The target was a MoaD/ThiS family protein from a Thermoprotei archaeon.

Target sequence: MKVNVYFYGVLKKFAGYSHIEVEVEENTSIKKLVRAVIKKINKADFAERFYDRNRDFVKPDIVVLINDKDINLLEGEKTIIKEGNKIVFIPSIHGG

Starting minibinder: MSDVEILEELLAIILKHPDELSDEEVEEMVSIYREIRSKGKPSKEDRKAVKRFIKRFSSAKGLN

This is the structural model for those sequences.
Amino acid sequence: MKVNVYFYGVLKKFAGYSHIEVEVEENTSIKKLVRAVIKKINKADFAERFYDRNRDFVKPDIVVLINDKDINLLEGEKTIIKEGNKIVFIPSIHGG
Amino acid sequence: MSDVEILEELLAIILKHPDELSDEEVEEMVSIYREIRSKGKPSKEDRKAVKRFIKRFSSAKGLN
């Protein structure tokens, strides 16, 4: 299935796009989508800003929305995405 | 305006007006969002910043 991913703030600059389409398997979690996004962008400076290796997920300062809902209100990293979902990554000011 | 309403309004502005905000403005607003989500209330300075942003977009929505 194909999923549309939107970047806000500085993530647009690091990614080189405001929006990309990512192919994933059906019943993919948001955690697995994050890995697929890193692989598709394939830029070290993007991965450094976006990904936390210790968590195997986005940096803690990045807000993740699925259909305009914060994943903290859903199943978190394990939330299953569906075709046609709108995925949004929004960074905050990175302080220290 | 309650802290929950502030959080909802911040996200709504960011999502509905992505081309009308600079990258720094987006990141500033999301930092305030995370602070309120974590601590439960904004600072006085954060309230001013949020109120200014909300007013800017409310006027664009045709308040008069």
């Amino acid at each position: 299935m194909k999923v549309n991913v939107y970047f806000y703030g500085v993530l647009k600059k690091f990614a080189g796009y405001s929006h990309i389409e990512v192919e994933v398997e059906e019943n993919t979690s948001i955690k697995k989508l994050v890995r697929a996004v890193i692989k598709k962008i394939n830029k070290a400076d993007f991965a450094e800003r976006f990904y936390d290796r210790n968590r195997d997920f986005v940096k803690p300062d990045i807000v993740v929305l699925i259909n305009d809902k914060d994943i903290n209100l859903l199943e978190g990293e394990k939330t299953i995405i569906k075709e046609g979902n709108k995925i949004v990554f929004i960074p905050s000011i990175h302080g220290g | 305006m309650s802290d929950v309403e502030i959080l909802e309004e911040l996200l709504a502005i960011i999502l509905k007006h992505p081309d009308e905000l600079s990258d720094e403005e987006v990141e500033e607003m999301v930092s305030i969002y995370r602070e309120i989500r974590s601590k439960g209330k904004p600072s006085k300075e954060d309230r001013k910043a949020v109120k200014r942003f909300i007013k800017r977009f409310s006027s664009a929505k045709g308040l008069n």

Every structure and binding effect here was predicted by a model, and experiments might show something different.

## Step 1: R34K

We began on the binder's second helix, where R34 lay against target D61 and V63 and hydrogen-bonded to S92 and the P60 backbone. The predicted outcome of R34K was an essentially unchanged complex, so the starting design remained the parent, our best so far. Lysine lost only the S92 bond, suggesting that it mattered little.

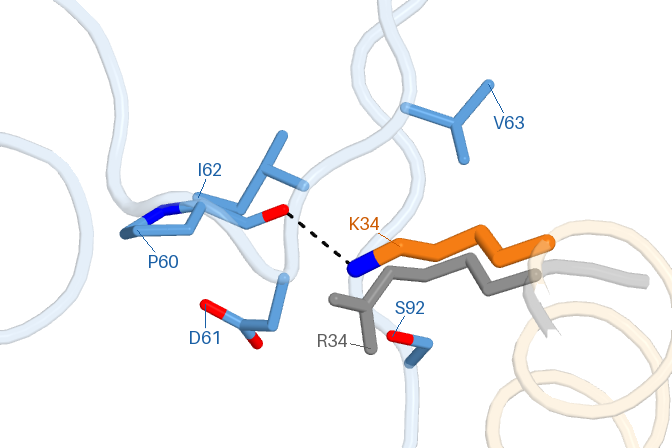
R34K near target P60, D61, V63 and S92, with the old side chain gray, the new one orange and target residues blue. These views use one predicted model apiece and draw its polar contacts as dashes; a bond that most other predictions lack is treated as absent in the text.

## Step 2: L15V, E27S, Y33S

Binder L15, on the first helix, touched target L65, D68 and V88. On the second, E27 met target P91, S92 and I93 and hydrogen-bonded to the V10 and I93 backbones, while Y33 touched target V63 and hydrogen-bonded to D70. If these swaps were made, binding would probably be compromised, so the parent stayed. The variant could not be placed reliably. Shorter side chains may have surrendered too much surface, though none could be blamed individually.

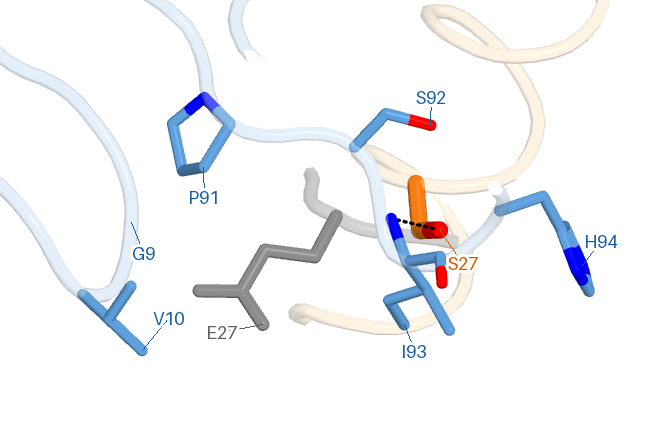
E27S near target V10, P91, S92 and I93.

## Step 3: E20Q

E20 sat in a binder loop, without lasting target contact. The predicted interaction with the E20Q variant was largely unaffected, and the parent stayed. Glutamine found no partner either, so this charge seemed unimportant.

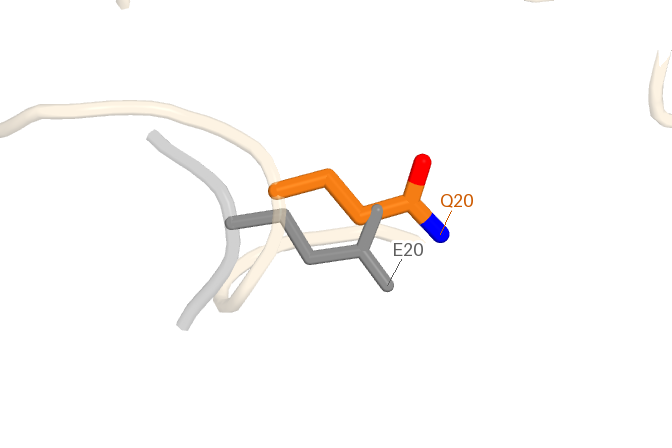
E20Q, with no target residue close enough to draw.

## Step 4: E28L

Back on the second helix, E28 only grazed target I93. Given E28L, the model expected improved binding, and this became the parent. Leucine settled against I93, plausibly a better neighbour for that hydrophobic side chain than a carboxylate had been.

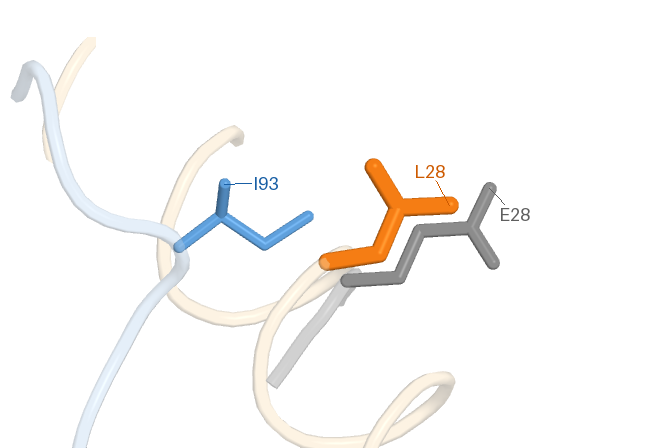
E28L beside target I93.

## Step 5: L15F, P18V, V26Y

Binder L15 now touched target Y8 as well as L65, D68 and V88. The binder's loop residue P18 brushed target Y8, and its second-helix V26 brushed Y8 and I90. The computed outcome was a greatly destabilized complex, and the swaps were dropped. No dependable binding arrangement emerged. The rings may have crowded the interface, or losing proline may have loosened the loop.

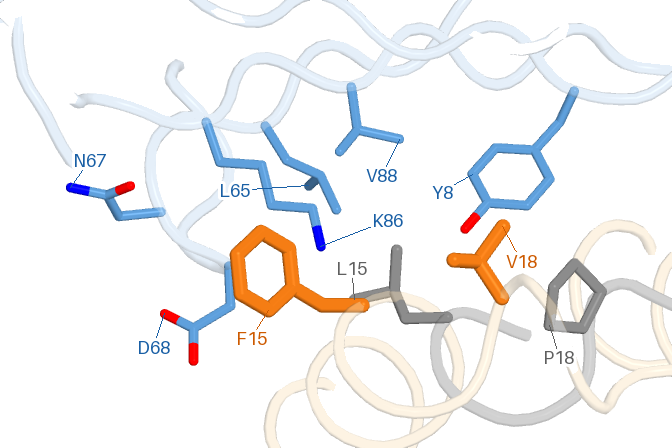
L15F and P18V near target Y8, L65, D68 and V88.

## Step 6: L28R

The parent's L28 rested on target I93. If L28R were made, binding would probably be about the same, so leucine stayed. Arginine also lay against I93, perhaps using the nonpolar stretch of its long side chain in leucine's place.

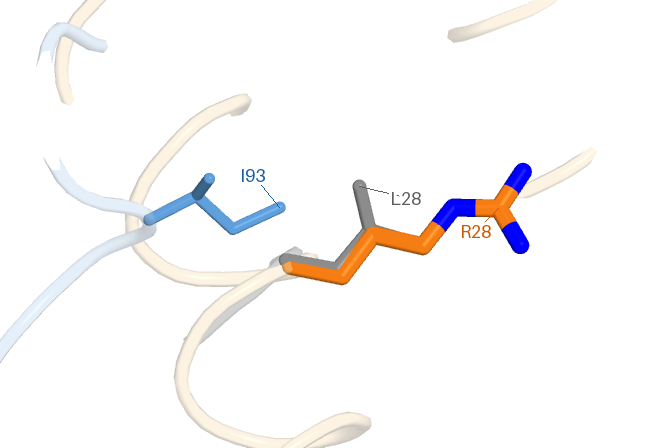
L28R beside target I93.

## Step 7: L15F, R34H, R37H

Binder L15 occupied its patch around target L65, R34 reached target P60, D61, V63 and S92, and R37, a helical turn along, touched target L73. The predicted interaction with this variant suffered, and the parent stayed. Its placement was too uncertain to read contacts from. Phenylalanine may have been too bulky, or the histidines too short.

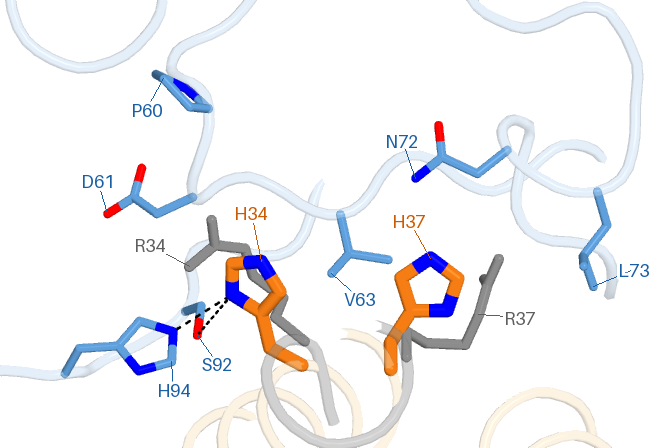
R34H and R37H near target P60, D61, V63 and L73.

## Step 8: V30A

In the middle of the second helix, V30 pressed against target V63, I90 and S92. Given V30A, the model expected stronger binding, and the swap was kept. Alanine retained only S92, while binder I14 gained contact with target I90. A smaller side chain may have let the helices settle more comfortably onto the target's strands.

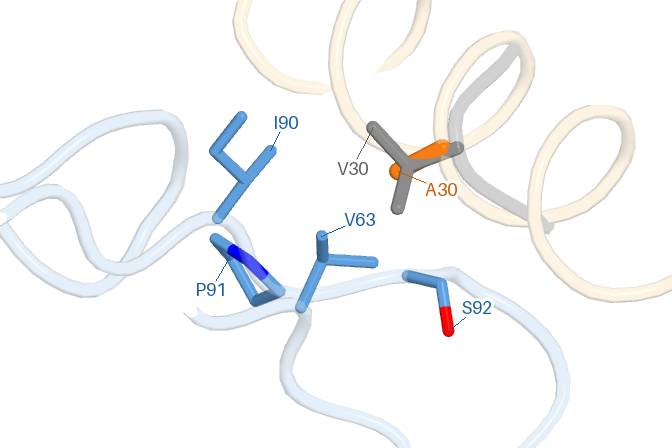
V30A near target V63, I90, P91 and S92.

## Step 9: R34I, S38D

Binder R34 still touched target D61 and V63 and hydrogen-bonded to P60 and S92, while S38, further along the helix, had no regular partner. The predicted outcome was a more stable complex, giving us a new parent. Isoleucine kept D61 and V63 without the hydrogen bonds, D38 skimmed target N72, and binder R37 came to rest on N72. Nonpolar packing at V63 may have helped, but neither swap was tested alone.

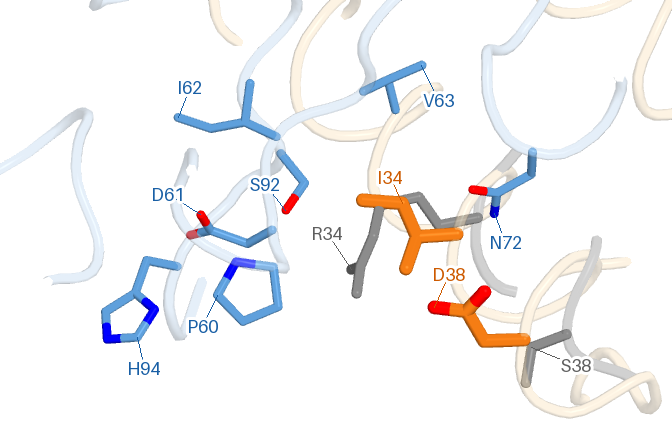
R34I and S38D near target D61, V63, N72 and S92.

## Step 10: L7A

L7, on the binder's first helix, had no persistent contact with the target. If L7A were made, binding would probably be improved, so it was carried forward. Alanine had no such contact either, leaving the gain unexplained.

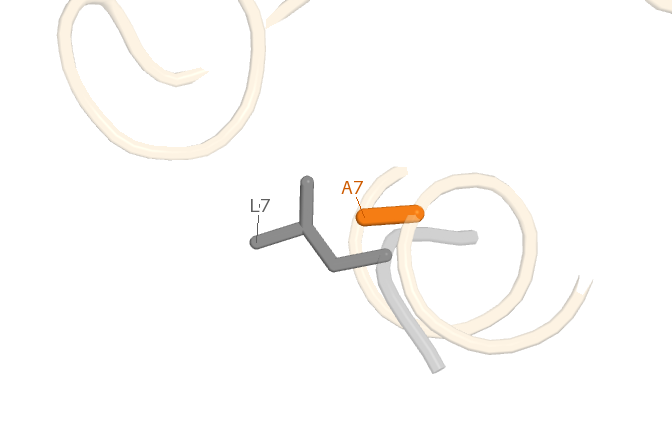
L7A, with no target residue within drawing range.

## Step 11: V26I

Binder V26 lightly touched target Y8, G9, I90 and P91. The modelled interaction with the V26I variant was practically unaffected, and valine stayed. Isoleucine made the same faint contacts, and binder P18 settled against target Y8, apparently to little effect.

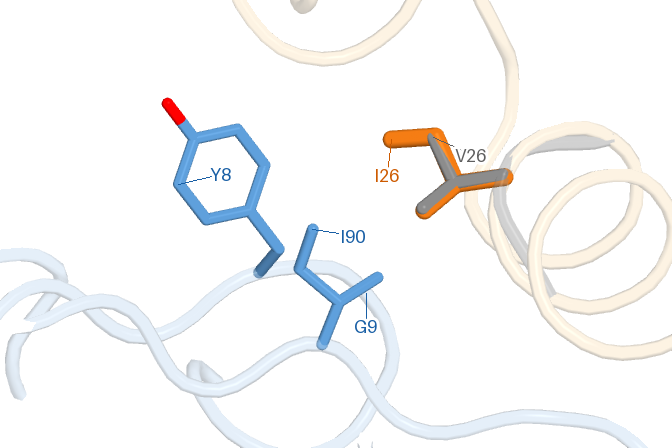
V26I near target Y8, G9 and I90.

## Step 12: V26L

The same loosely engaged valine next became leucine. Given V26L, the model expected nearly unaltered binding, and the parent stayed. Leucine leaned on target Y8, G9 and P91, and binder P18 met Y8. Binder D23 gained target V10 and moved its salt bridge from target K12 to K13. However, binder L15 lost target V88, and E27 lost its bond to target V10, so gains and losses may have cancelled.

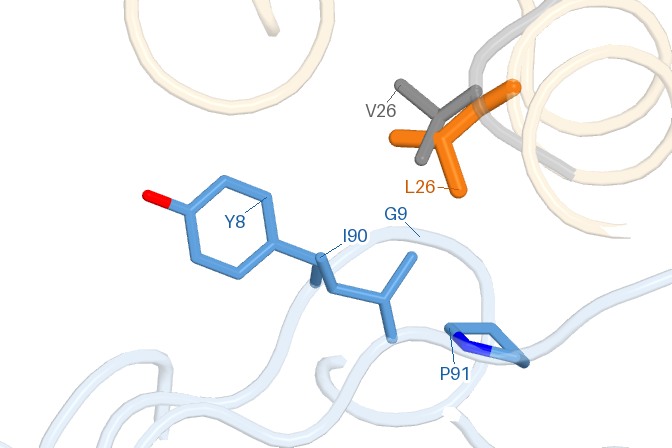
V26L near target Y8, G9, I90 and P91.

## Step 13: L15A, S31I, R37Y

Binder L15 touched target Y8, L65, D68 and V88. On the second helix, S31 grazed target S92, I93 and H94, while R37 formed a salt bridge with target D70 and touched N72. The predicted outcome was severe destabilization, and the swaps were discarded. The model found no trustworthy placement. Stripping back the leucine and removing the arginine's charge were both plausible causes.

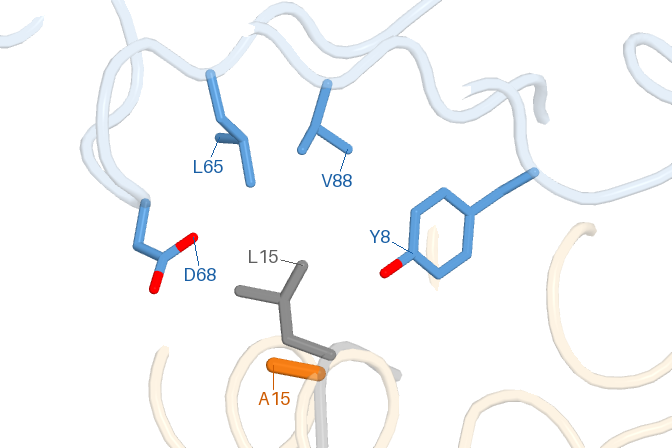
L15A, laid onto the parent's pose, near target Y8, L65, D68 and V88.

## Step 14: L11I, D23N, S43A

Binder L11, on the first helix, brushed target L65 and I90. D23, early in the second, touched target G9 and paired with K12, while binder loop residue S43 had no lasting partner. If these swaps were made, binding would probably be improved, and all entered the parent.

I11 and A43 behaved like their predecessors. Asparagine lay against target G9 and V10 without the salt bridge. Binder P18 and V26 gained contact with target Y8 and G9 respectively, while E27 lost its bond to target V10. A closer fit here may have outweighed the polar losses, though no single swap could take credit.

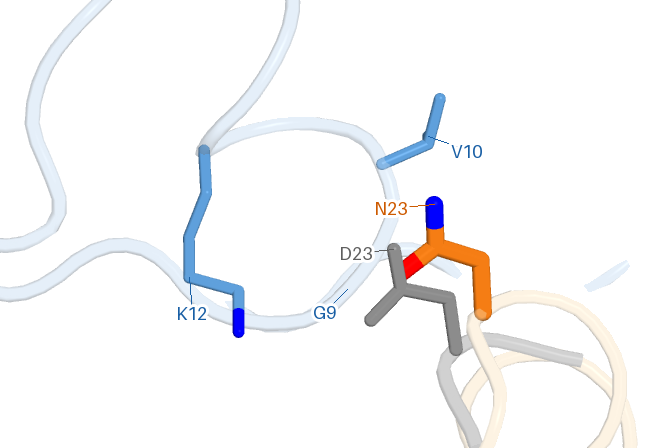
D23N near target G9, V10 and K12.

## Step 15: S31L

Binder S31 now rested against target I93. The predicted interaction with the S31L variant was much the same, so serine stayed. Leucine also touched I93, and its extra nonpolar surface seemed to add little.

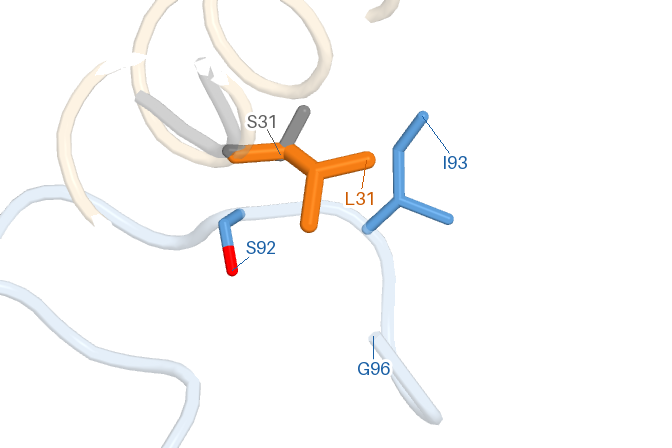
S31L near target S92, I93 and G96.

## Step 16: V26I, S58A, S59K

Binder V26 touched target G9, while S58 on the binder's third helix and S59 just beyond made no sustained contact. Given these swaps, the model expected similar binding, and the parent stayed. Isoleucine kept G9 and the others remained unengaged, which probably explained the lack of effect.

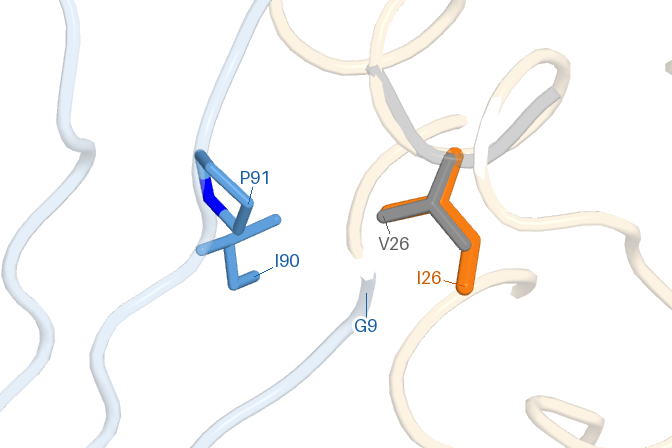
V26I near target G9, I90 and P91.

## Step 17: I14Y

On the first helix, I14 nestled against target Y8 and I90. The computed outcome of I14Y was a far less stable complex, so isoleucine stayed. Tyrosine kept those partners and added target V88, and binder E27 regained its bond to target V10. But neighbouring L15 lost target Y8, L65 and V88, suggesting that the large ring had pushed it off its patch.

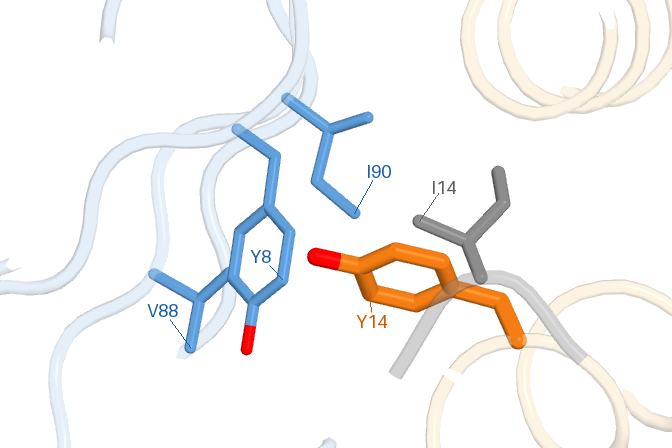
I14Y near target Y8, V88 and I90.

## Step 18: K44P

K44 began the binder's third helix and had no consistent target partner. If K44P were made, binding would probably be almost untouched, and the parent stayed. Proline was equally unengaged, and was perhaps tolerated because a helix's first turn can accommodate it.

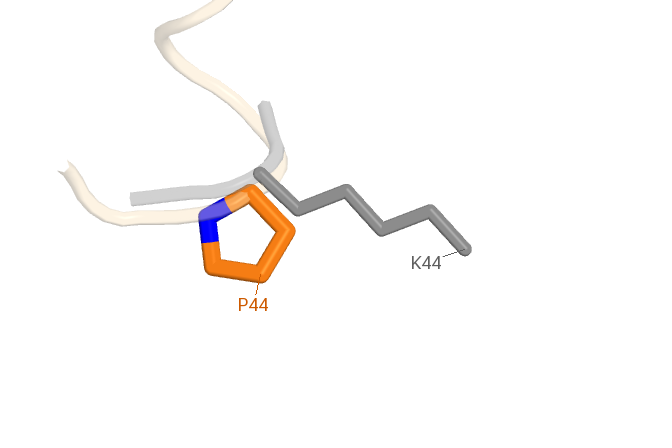
K44P, with no target residue near enough to show.

## Step 19: V26H, E27I

Binder V26 touched target G9, while E27 lay along target P91, S92 and I93, with a backbone-to-backbone hydrogen bond to I93. The predicted interaction with this variant suffered badly, and the parent stayed. Histidine touched target Y8 and G9, but isoleucine merely rested on I93, without the bond, and binder N23 lost target G9. Either swap may have shifted the helix out of position.

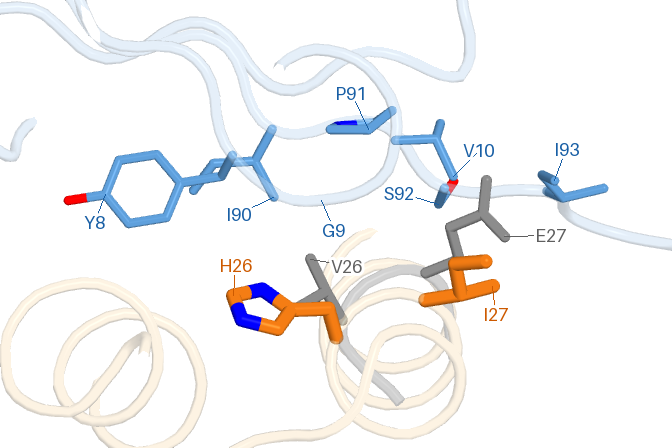
V26H and E27I near target Y8, G9, P91, S92 and I93.

## The final design and what the predictions favored

The best design came from step 14 and carried L7A, L11I, D23N, E28L, V30A, R34I, S38D and S43A. It was predicted to bind far better than the start, with a confidently modelled interface.

Final sequence: MSDVEIAEELIAIILKHPDELSNEEVELMASIYIEIRDKGKPAKEDRKAVKRFIKRFSSAKGLN

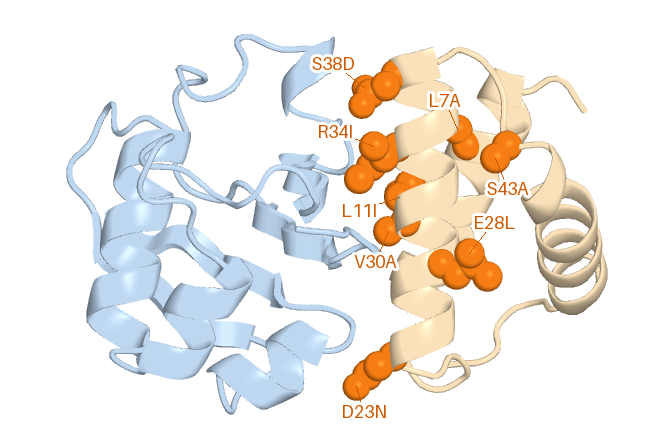
The final complex, with the target pale blue, the binder pale orange and side chains that differ from the start as orange spheres.

So what did this target want? On the first helix, the predictions favored medium-sized aliphatic side chains, I14 and L15, against the hydrophobic patch of target Y8, L65, V88 and I90. Tyrosine at 14 was very costly, and every variant replacing L15 fared worse, although each carried other swaps too.

On the second helix, they favored a small residue at 30, and leucine or arginine over glutamate at 28, beside target I93. Neutral N23 near target G9 and V10, and nonpolar I34 on target V63, each arrived in a favorable combination. Position 26 accepted valine, isoleucine or leucine, whereas both combinations putting a ring there fared far worse.

Some polar contacts looked dispensable, including those of binder D23 and R34. The predictions did favor keeping E27 along target P91 to I93, and the hydrogen-bonding Y33 and positive R37 beside target D70, though these were only replaced in groups. Above all, they argued against adding rings near target Y8 or shrinking several interface side chains at once.